Side-chain changes in a minibinder against a Bacteroidota phosphoesterase

A binder for this site on a Bacteroidota phosphoesterase must cover a surface made largely of loops, where hydrophobic side chains lie among positive charges and exposed backbone groups. The problem is to bury the nonpolar parts without stranding the polar ones. Structures and binding outcomes alike were computed from modelled interfaces, not measured.

Target sequence, possibly one domain of the enzyme: MPKIGILSDTHGSLPDSVSDFFAGCDEIWHAGDVGNRTVLEQLASIANVRAVHGNIDGQDVRHVANDHTFFICGGKRVLMKHIGGRPGAYTPETREQIRSLRPDIFVCGHSHILLIKFNKKDNLLHINPGAAGSSGFHKMITLLRFQINEGNISAMELWEKPRKQAT

Starting 86-residue binder: QEKISEKDFKEIDRIFKKVFRYLKRKRGKLSKEEKRKILVEMLLKLEKKFPFLFYEPEISELRYKYAEKYGFYELMYKALEKVYQQ

In silico complex, binder last:
């Protein structure tokens, strides 16, 4: 019964509460715009990390993270990439990946907008965890966690804090 | 790694400029909700016309540049949020 933490768009910083909120997770998924390798090292001290790079990421992140990843977790097919679009209008590349890979879960970032929505057309759960970093226009920094129990997503929990008050 | 054509970038820039200038001229004459609807309509039009480009970082940066220049940061974020929820 894997326990999963999800975050994105850290831009080089993590909220102080990340260790407490992700405590006990089996995996942490980072949907890109990491900022630097130190963020990944801090997350790796908590759990196994899967990451993709985003548009702001340099070679230190790109060396250890691809532009997308596809994997199985708790029997679910997961596609993760930084820039995907929205459930009603995926980018053409993302549309093709969804058609060919048939993910059960699509994880992306980039917009800094928290969105958890079942996409009935493509029969997948769309997850954008919002932004966990201090950079941008989002009012709230956010982290997500959930479990996969016998192929079912359960116990979805949100942590959030005002961006200007997070440290 | 697709590059944004200069022609398409220039057209997107022109549309941003037009809409933000309009919103600035109508400050105090339009409600917050009316301004948000105008931004949502612009974003949906751009997304439909430029499905490969709309989500590119260069376009996101351009969008925020105009929002900063004209003082509509919060309104642009709320408009984008509405687009993503559709």
């Amino acid at each position: 019964m894997p326990k999963i933490g999800i975050l994105s768009d850290t831009h080089g910083s993590l909220p102080d509460s990340v260790s407490d909120f992700f405590a006990g997770c089996d995996e942490i998924w980072h949907a890109g715009d990491v900022g630097n390798r130190t963020v990944l090292e801090q997350l790796a001290s908590i759990a196994n990390v899967r990451a993709v790079h985003g548009n702001i990421d340099g070679q230190d992140v790109r060396h250890v993270a691809n532009d997308h990843t596809f994997f199985i977790c708790g029997g679910k097919r997961v596609l993760m990439k930084h820039i995907g679009g929205r459930p009603g209008a995926y980018t053409p590349e993302t549309r093709e990946q969804i058609r060919s890979l048939r993910p059960d879960i699509f994880v992306c970032g980039h917009s800094h907008i928290l969105l958890i929505k079942f996409n009935k057309k493509d029969n997948l759960l769309h997850i954008n965890p919002g932004a966990a970093g201090s950079s941008g226009f989002h009012k709230m920094i956010t982290l997500l966690r959930f479990q996969i129990n016998e192929g079912n997503i359960s116990a979805m929990e949100l942590w959030e804090k005002p961006r200007k008050q997070a440290t | 790694q697709e590059k944004i054509s200069e022609k398409d970038f220039k057209e997107i820039d022109r549309i941003f400029k037009k809409v933000f200038r309009y919103l600035k001229r109508k400050r105090g004459k339009l409600s917050k909700e009316e301004k948000r609807k105008i931004l949502v309509e612009m974003l949906l039009k751009l997304e439909k016309k430029f499905p490969f480009l709309f989500y590119e970082p260069e376009i996101s940066e351009l969008r925020y540049k105009y929002a900063e220049k004209y003082g509509f940061y919060e309104l642009m974020y709320k408009a984008l949020e509405k687009v993503y929820q559709q």

Each step was compared with the parent, the best design up to that point. All changes were in the binder.

Step 1 combined Y55Q and E74Y. Tyr55, in a loop, lay against target Gly85 and Thr91 and hydrogen-bonded through its backbone to His110. Glu74, on helix 4, formed a salt bridge with target Lys139. The variant underperformed badly in silico and was dropped. It could not be placed reliably, and either lost packing or the lost charge pair may have been responsible.

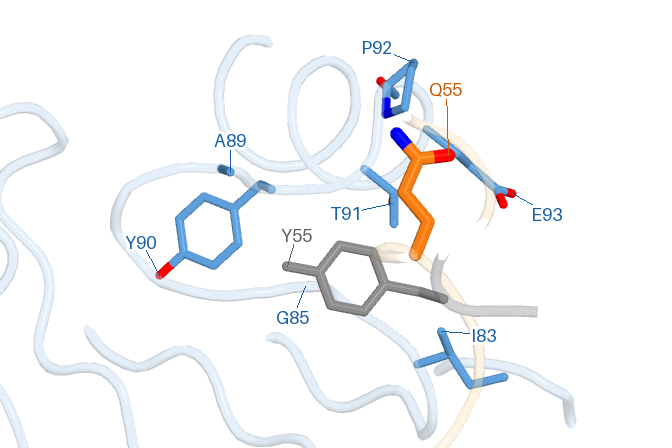
Y55Q overlaid on the parent's pose near target Gly85 and Thr91, with the old side chain gray, the new one orange and target residues blue. The close-ups each come from a single predicted structure, whose polar contacts are dashed; the discussion ignores those that don't recur across predictions.

Step 2 paired Y64F, at a helix 3 tyrosine touching target Phe137, with E74S at the Lys139 salt bridge. The pair was expected to reduce affinity and was discarded. No dependable pose emerged. Phenylalanine keeps the ring, so the missing carboxylate was the likelier cause.

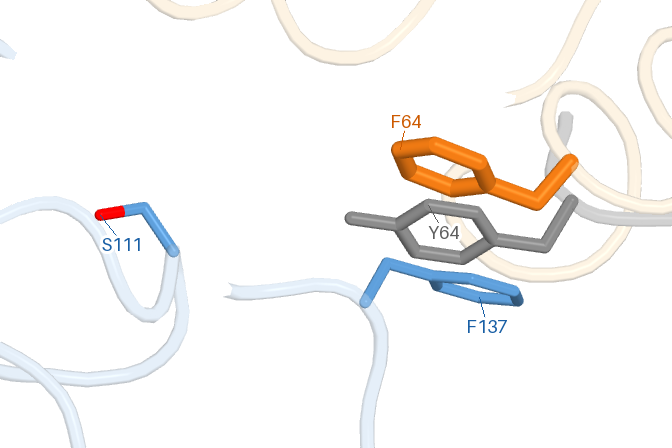
Y64F near target Ser111 and Phe137.

Step 3 introduced P51D and Y77M. Loop residue Pro51 only grazed target Pro92, whereas Tyr77 on helix 4 contacted target Ile113, Phe137 and His138 and hydrogen-bonded to the His112 backbone. The changes were predicted to destabilize the complex severely and were not kept. The binding mode became uncertain, perhaps because flexible methionine replaced a broad ring poorly.

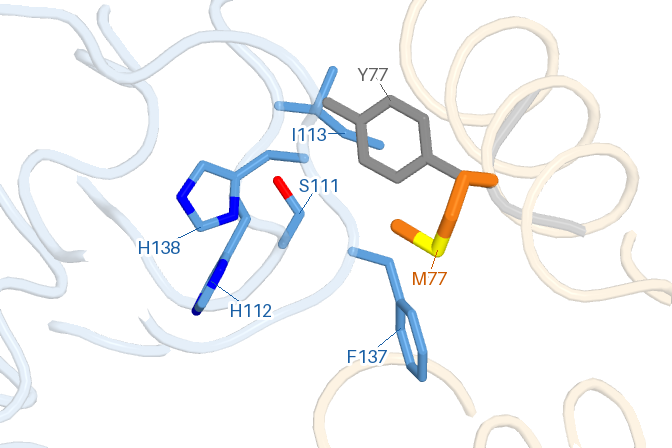
Y77M overlaid on the parent's pose, with target His112, Ile113, Phe137 and His138.

Step 4 revisited the contacts with target Phe137 and Lys139 through Y64L and E74R. Predicted binding diminished, and the parent stayed. The pose was again unresolved. Arginine could repel Lys139, although its effect was not separated from that of leucine.

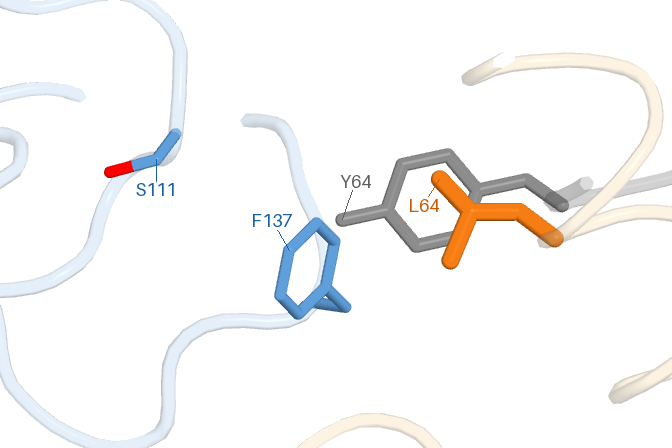
Y64L beside target Ser111 and Phe137.

In step 5, Y84D replaced a helix 4 ring resting on target Arg86, Ser111 and Ile113. This change underperformed in silico and was set aside. With no reliable pose, the reason can only be inferred: a short carboxylate might pair with arginine but would cover little of Ile113.

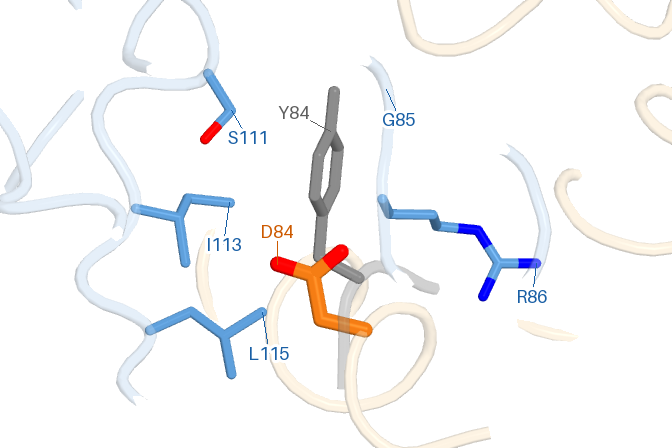
Y84D among target Arg86, Ser111 and Ile113.

Step 6 changed the same tyrosine by Y84H and added Y73W at a helix 4 contact with target Phe137. A large reduction in affinity was expected, so neither was retained. The model found no convincing placement. Histidine may have covered too little surface, or tryptophan may have crowded its neighbours.

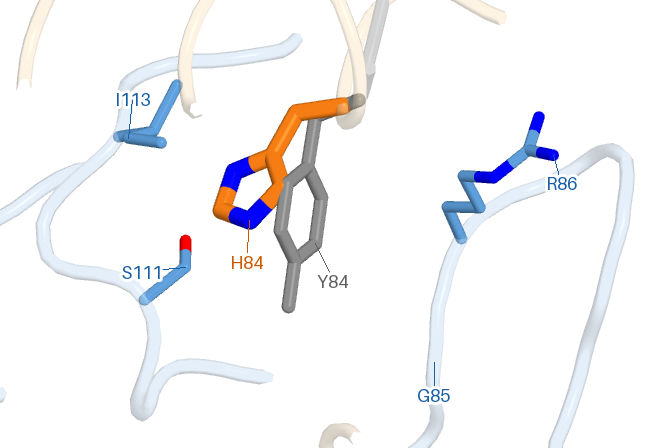
Y84H overlaid on the parent's pose near target Arg86, Ser111 and Ile113.

Step 7 combined F52Y, at a loop residue touching target Pro92, with Y64N beside target Phe137. The variant outperformed the parent in silico and replaced it. Both new residues kept the old partners, so the contacts did not explain the gain, though they showed that position 64 could do without a ring.

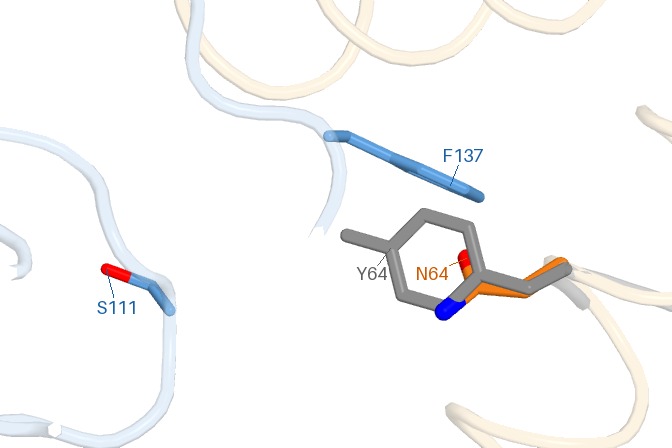
Y64N next to target Ser111 and Phe137.

Step 8 made the single change Y73E, at another ring lying on target Phe137. It was predicted to boost binding and was carried forward. Glu73 still touched Phe137, and binder Ala67 now did too. The slimmer side chain may have let helix 3 settle closer.

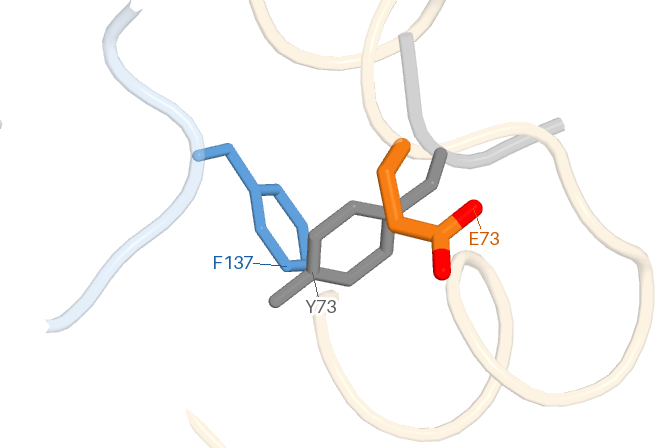
Y73E beside target Phe137.

Step 9 tested V19T on helix 1, where valine had no persistent target contact. Predicted affinity was essentially unchanged, and valine stayed. The similarly shaped threonine also lay away from the interface.

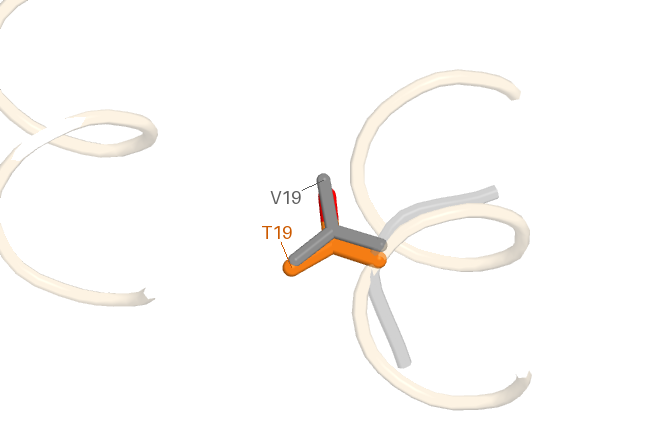
V19T, with no target residue close enough to be drawn.

In step 10, V83A shortened a helix 4 residue that by then only brushed target Arg86. The change was predicted to destabilize the complex strongly and was rejected. Alanine made the same marginal contact, leaving the loss unexplained, although valine may have supported the binder's own packing.

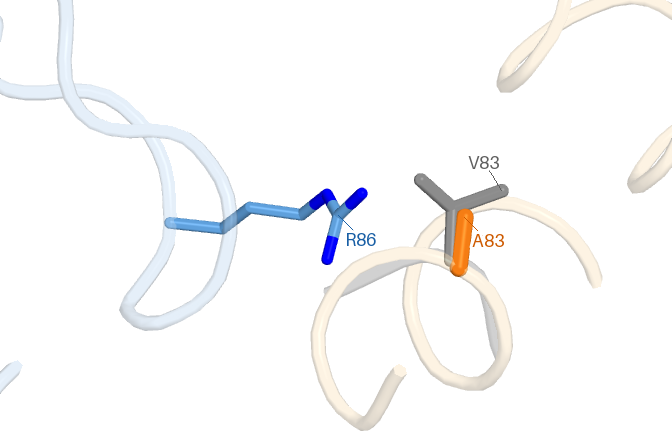
V83A near target Arg86.

Step 11 brought together Y55E, at the loop tyrosine on target Gly85 and Thr91, and Y77F, at the ring hydrogen-bonded to the target His112 backbone. The pair was expected to enhance affinity and defined the new parent. Glu55 kept the earlier contacts and added a hydrogen bond to the Gly85 backbone. Phe77 lost its hydrogen bond but packed against His112, Ile113, Phe137 and His138. Binder Tyr52 spread onto target Ala89, Tyr90 and Thr91, while binder Glu47 drew away from Ala89, and Ala67 and Glu68 from Phe137. A better-seated loop was a plausible cause, but neither change was tested alone.

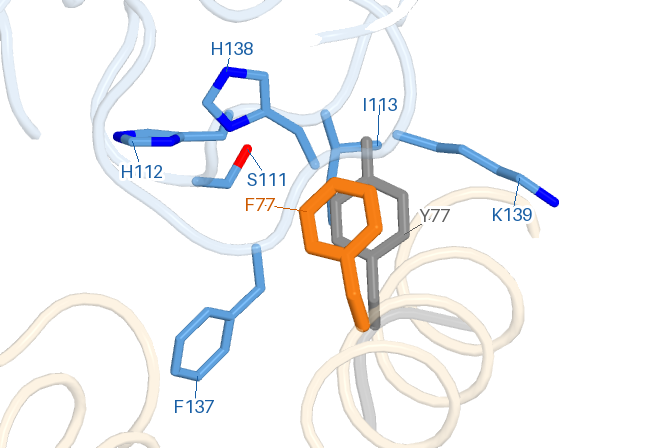
Y77F among target His112, Ile113, Phe137 and His138.

Step 12 made E68M at a helix 3 residue just within reach of target Phe137. It performed on a par with the parent in silico and was not adopted. Met68 packed on Phe137, and binder Gln85 gained contact with target Ile113 and a hydrogen bond to the Leu114 backbone, apparently to little net effect.

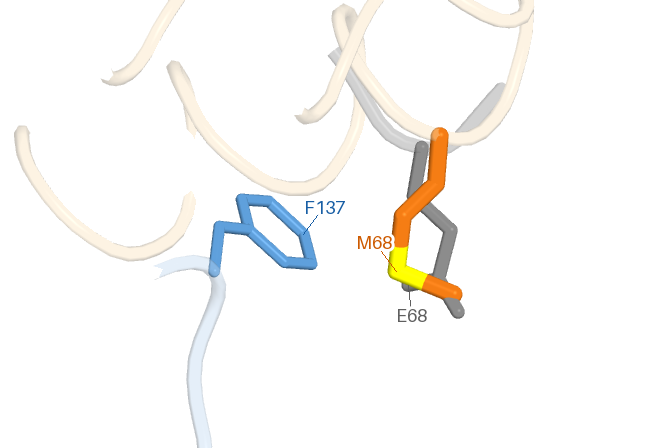
E68M beside target Phe137.

Step 13 combined E55T and E73D, shortening the glutamates at target Gly85 and Phe137, respectively. Binding was predicted to diminish sharply, and the parent stood. Thr55 touched target Ile83 and Thr91 but lost both hydrogen bonds, and binder Tyr52 left Ala89, Tyr90 and Thr91. Asp73 still met Phe137, and binder Val83 gained a backbone hydrogen bond to target Arg86. The losses pointed toward the loop.

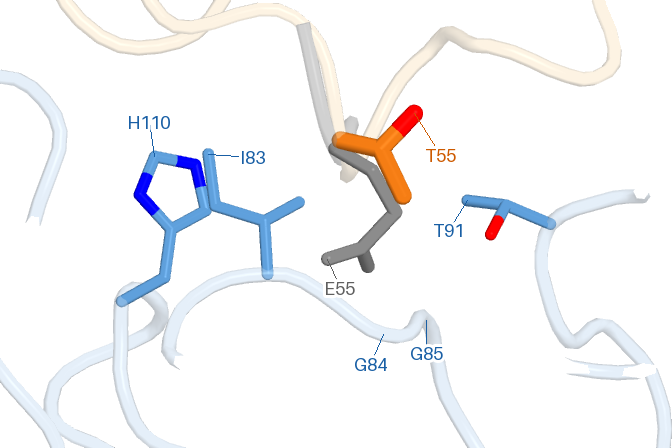
E55T near target Ile83, Gly85, Thr91 and His110.

Step 14 shortened the same glutamates with E55D and E73D. This variant also fell far below the parent in silico and was dropped. Asp55 kept only its backbone bond to target His110. Binder Tyr52 lost target Ala89, and Gln85 replaced Leu80 against target Ile113. Glutamate's reach at position 55 seemed to matter beyond its charge, but E73D, shared by both variants, could also have been at fault.

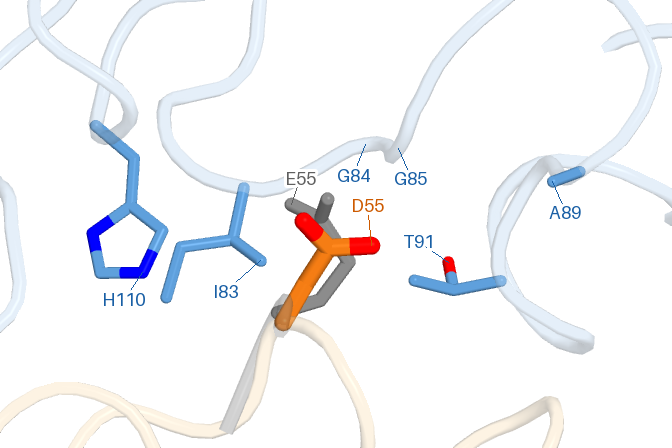
E55D near target Gly85, Thr91 and His110.

Step 15 paired E47D, at a helix 2 salt bridge to target Arg86, with Y52N, at the ring spanning target Ala89 to Pro92. No clear shift in affinity was predicted, and the parent was retained. Asp47 preserved the bridge, while Asn52 touched Thr91 and hydrogen-bonded to the backbones of Ala89 and Tyr90. Polar bonds may have offset the lost ring packing.

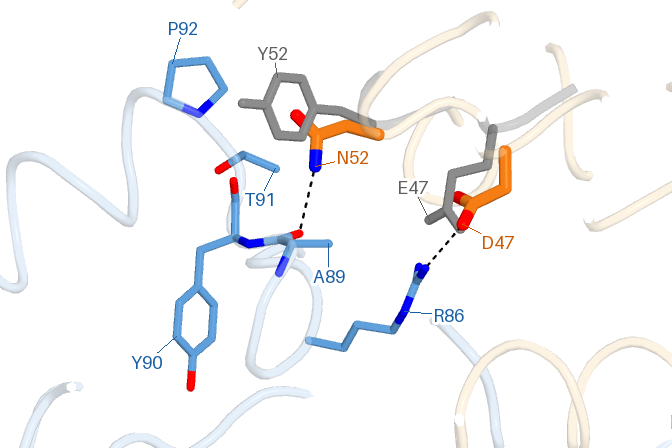
Y52N and E47D, with target Arg86, Ala89, Tyr90, Thr91 and Pro92.

In step 16, A67M enlarged a helix 3 residue that scarcely reached target Phe137. It was expected to reduce affinity greatly and was discarded. Met67 did pack on Phe137, so the added contact did not account for the result; its bulk may have strained the fit nearby.

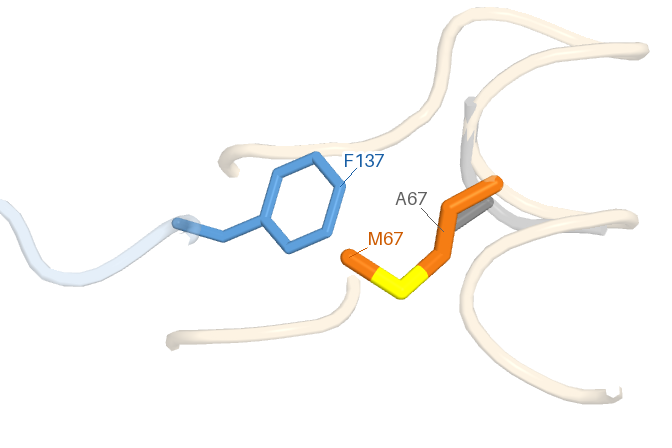
A67M against target Phe137.

Step 17 introduced K78E and V83I on helix 4. Lys78 sat near the like-charged target Lys139, and Val83 skimmed target Arg86. The changes were predicted to stabilize the complex and were both kept. Glu78 formed a salt bridge with Lys139, while binder Ile83 remained peripheral. Binder Gln85 engaged target Ile113 and the Leu114 backbone, Gln86 bonded through its backbone to target Lys117, and Leu80 left Ile113. Turning repulsion into attraction was the simplest explanation, though V83I may have contributed.

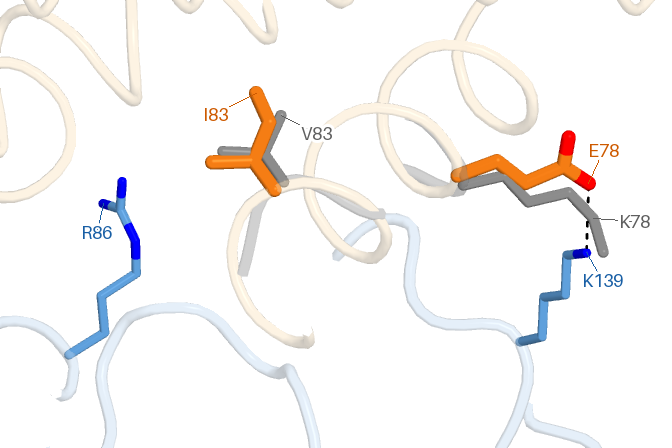
K78E and V83I, with target Lys139 and Arg86.

Step 18 combined F77L, at the ring against target His112, Ile113, Phe137 and His138, with E81I, at a helix 4 contact with Ile113. The variant underperformed by a wide margin in silico and was not kept. No trustworthy pose remained. As with methionine, a nonaromatic residue at position 77 may have filled the site poorly, but both tests included a second change.

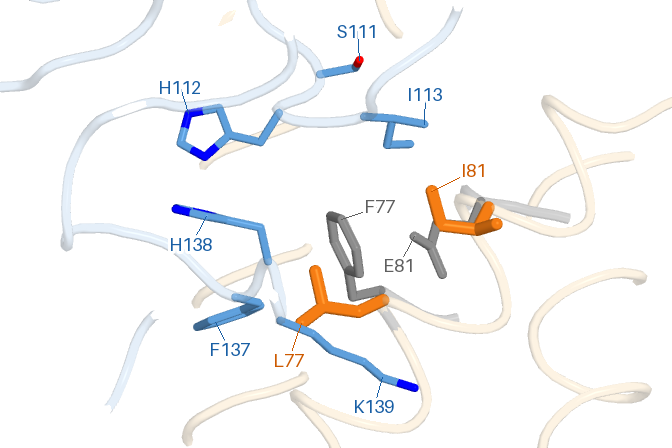
F77L and E81I overlaid on the parent's pose, with target His112, Ile113, Phe137 and His138.

The best design came from step 17 and carried F52Y, Y55E, Y64N, Y73E, Y77F, K78E and V83I. It far outperformed the starting binder in silico, and its interface was modelled with confidence.

Final sequence: QEKISEKDFKEIDRIFKKVFRYLKRKRGKLSKEEKRKILVEMLLKLEKKFPYLFEEPEISELRNKYAEKYGFEELMFEALEKIYQQ

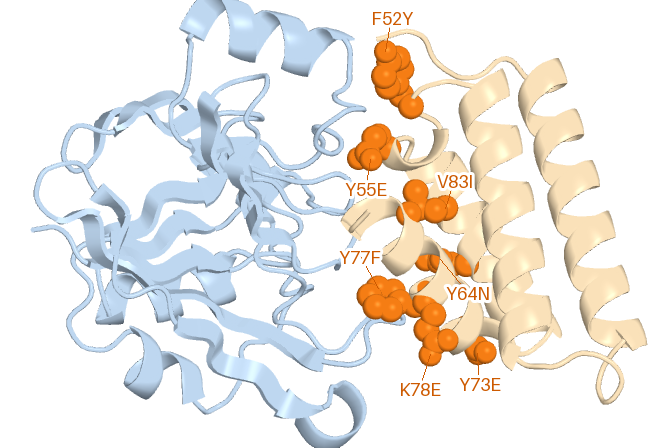
The final complex, with the target pale blue, the binder pale orange and side chains that differ from the start as orange spheres.

Overall, the predictions favored an interface carried by helix 4, with an aromatic ring at binder position 77 against target His112, Ile113, Phe137 and His138, and tyrosine at 84 across target Arg86, Ser111 and Ile113. They favored acids facing the positive charges: glutamates at 74 and 78 for target Lys139, and either acid at 47 for target Arg86. In the binder loop, glutamate at 55 suited target Gly85 and Thr91, while position 52 accepted ring packing or backbone-directed hydrogen bonds. Around target Phe137, modest side chains sufficed: Asn64, Ala67 and Glu73. Changes to avoid were aspartate at 84, alanine at 83 and methionine at 67 and, on the weaker evidence of paired changes, removing the acid at 74, removing the ring at 77 or shortening the glutamates at 55 and 73.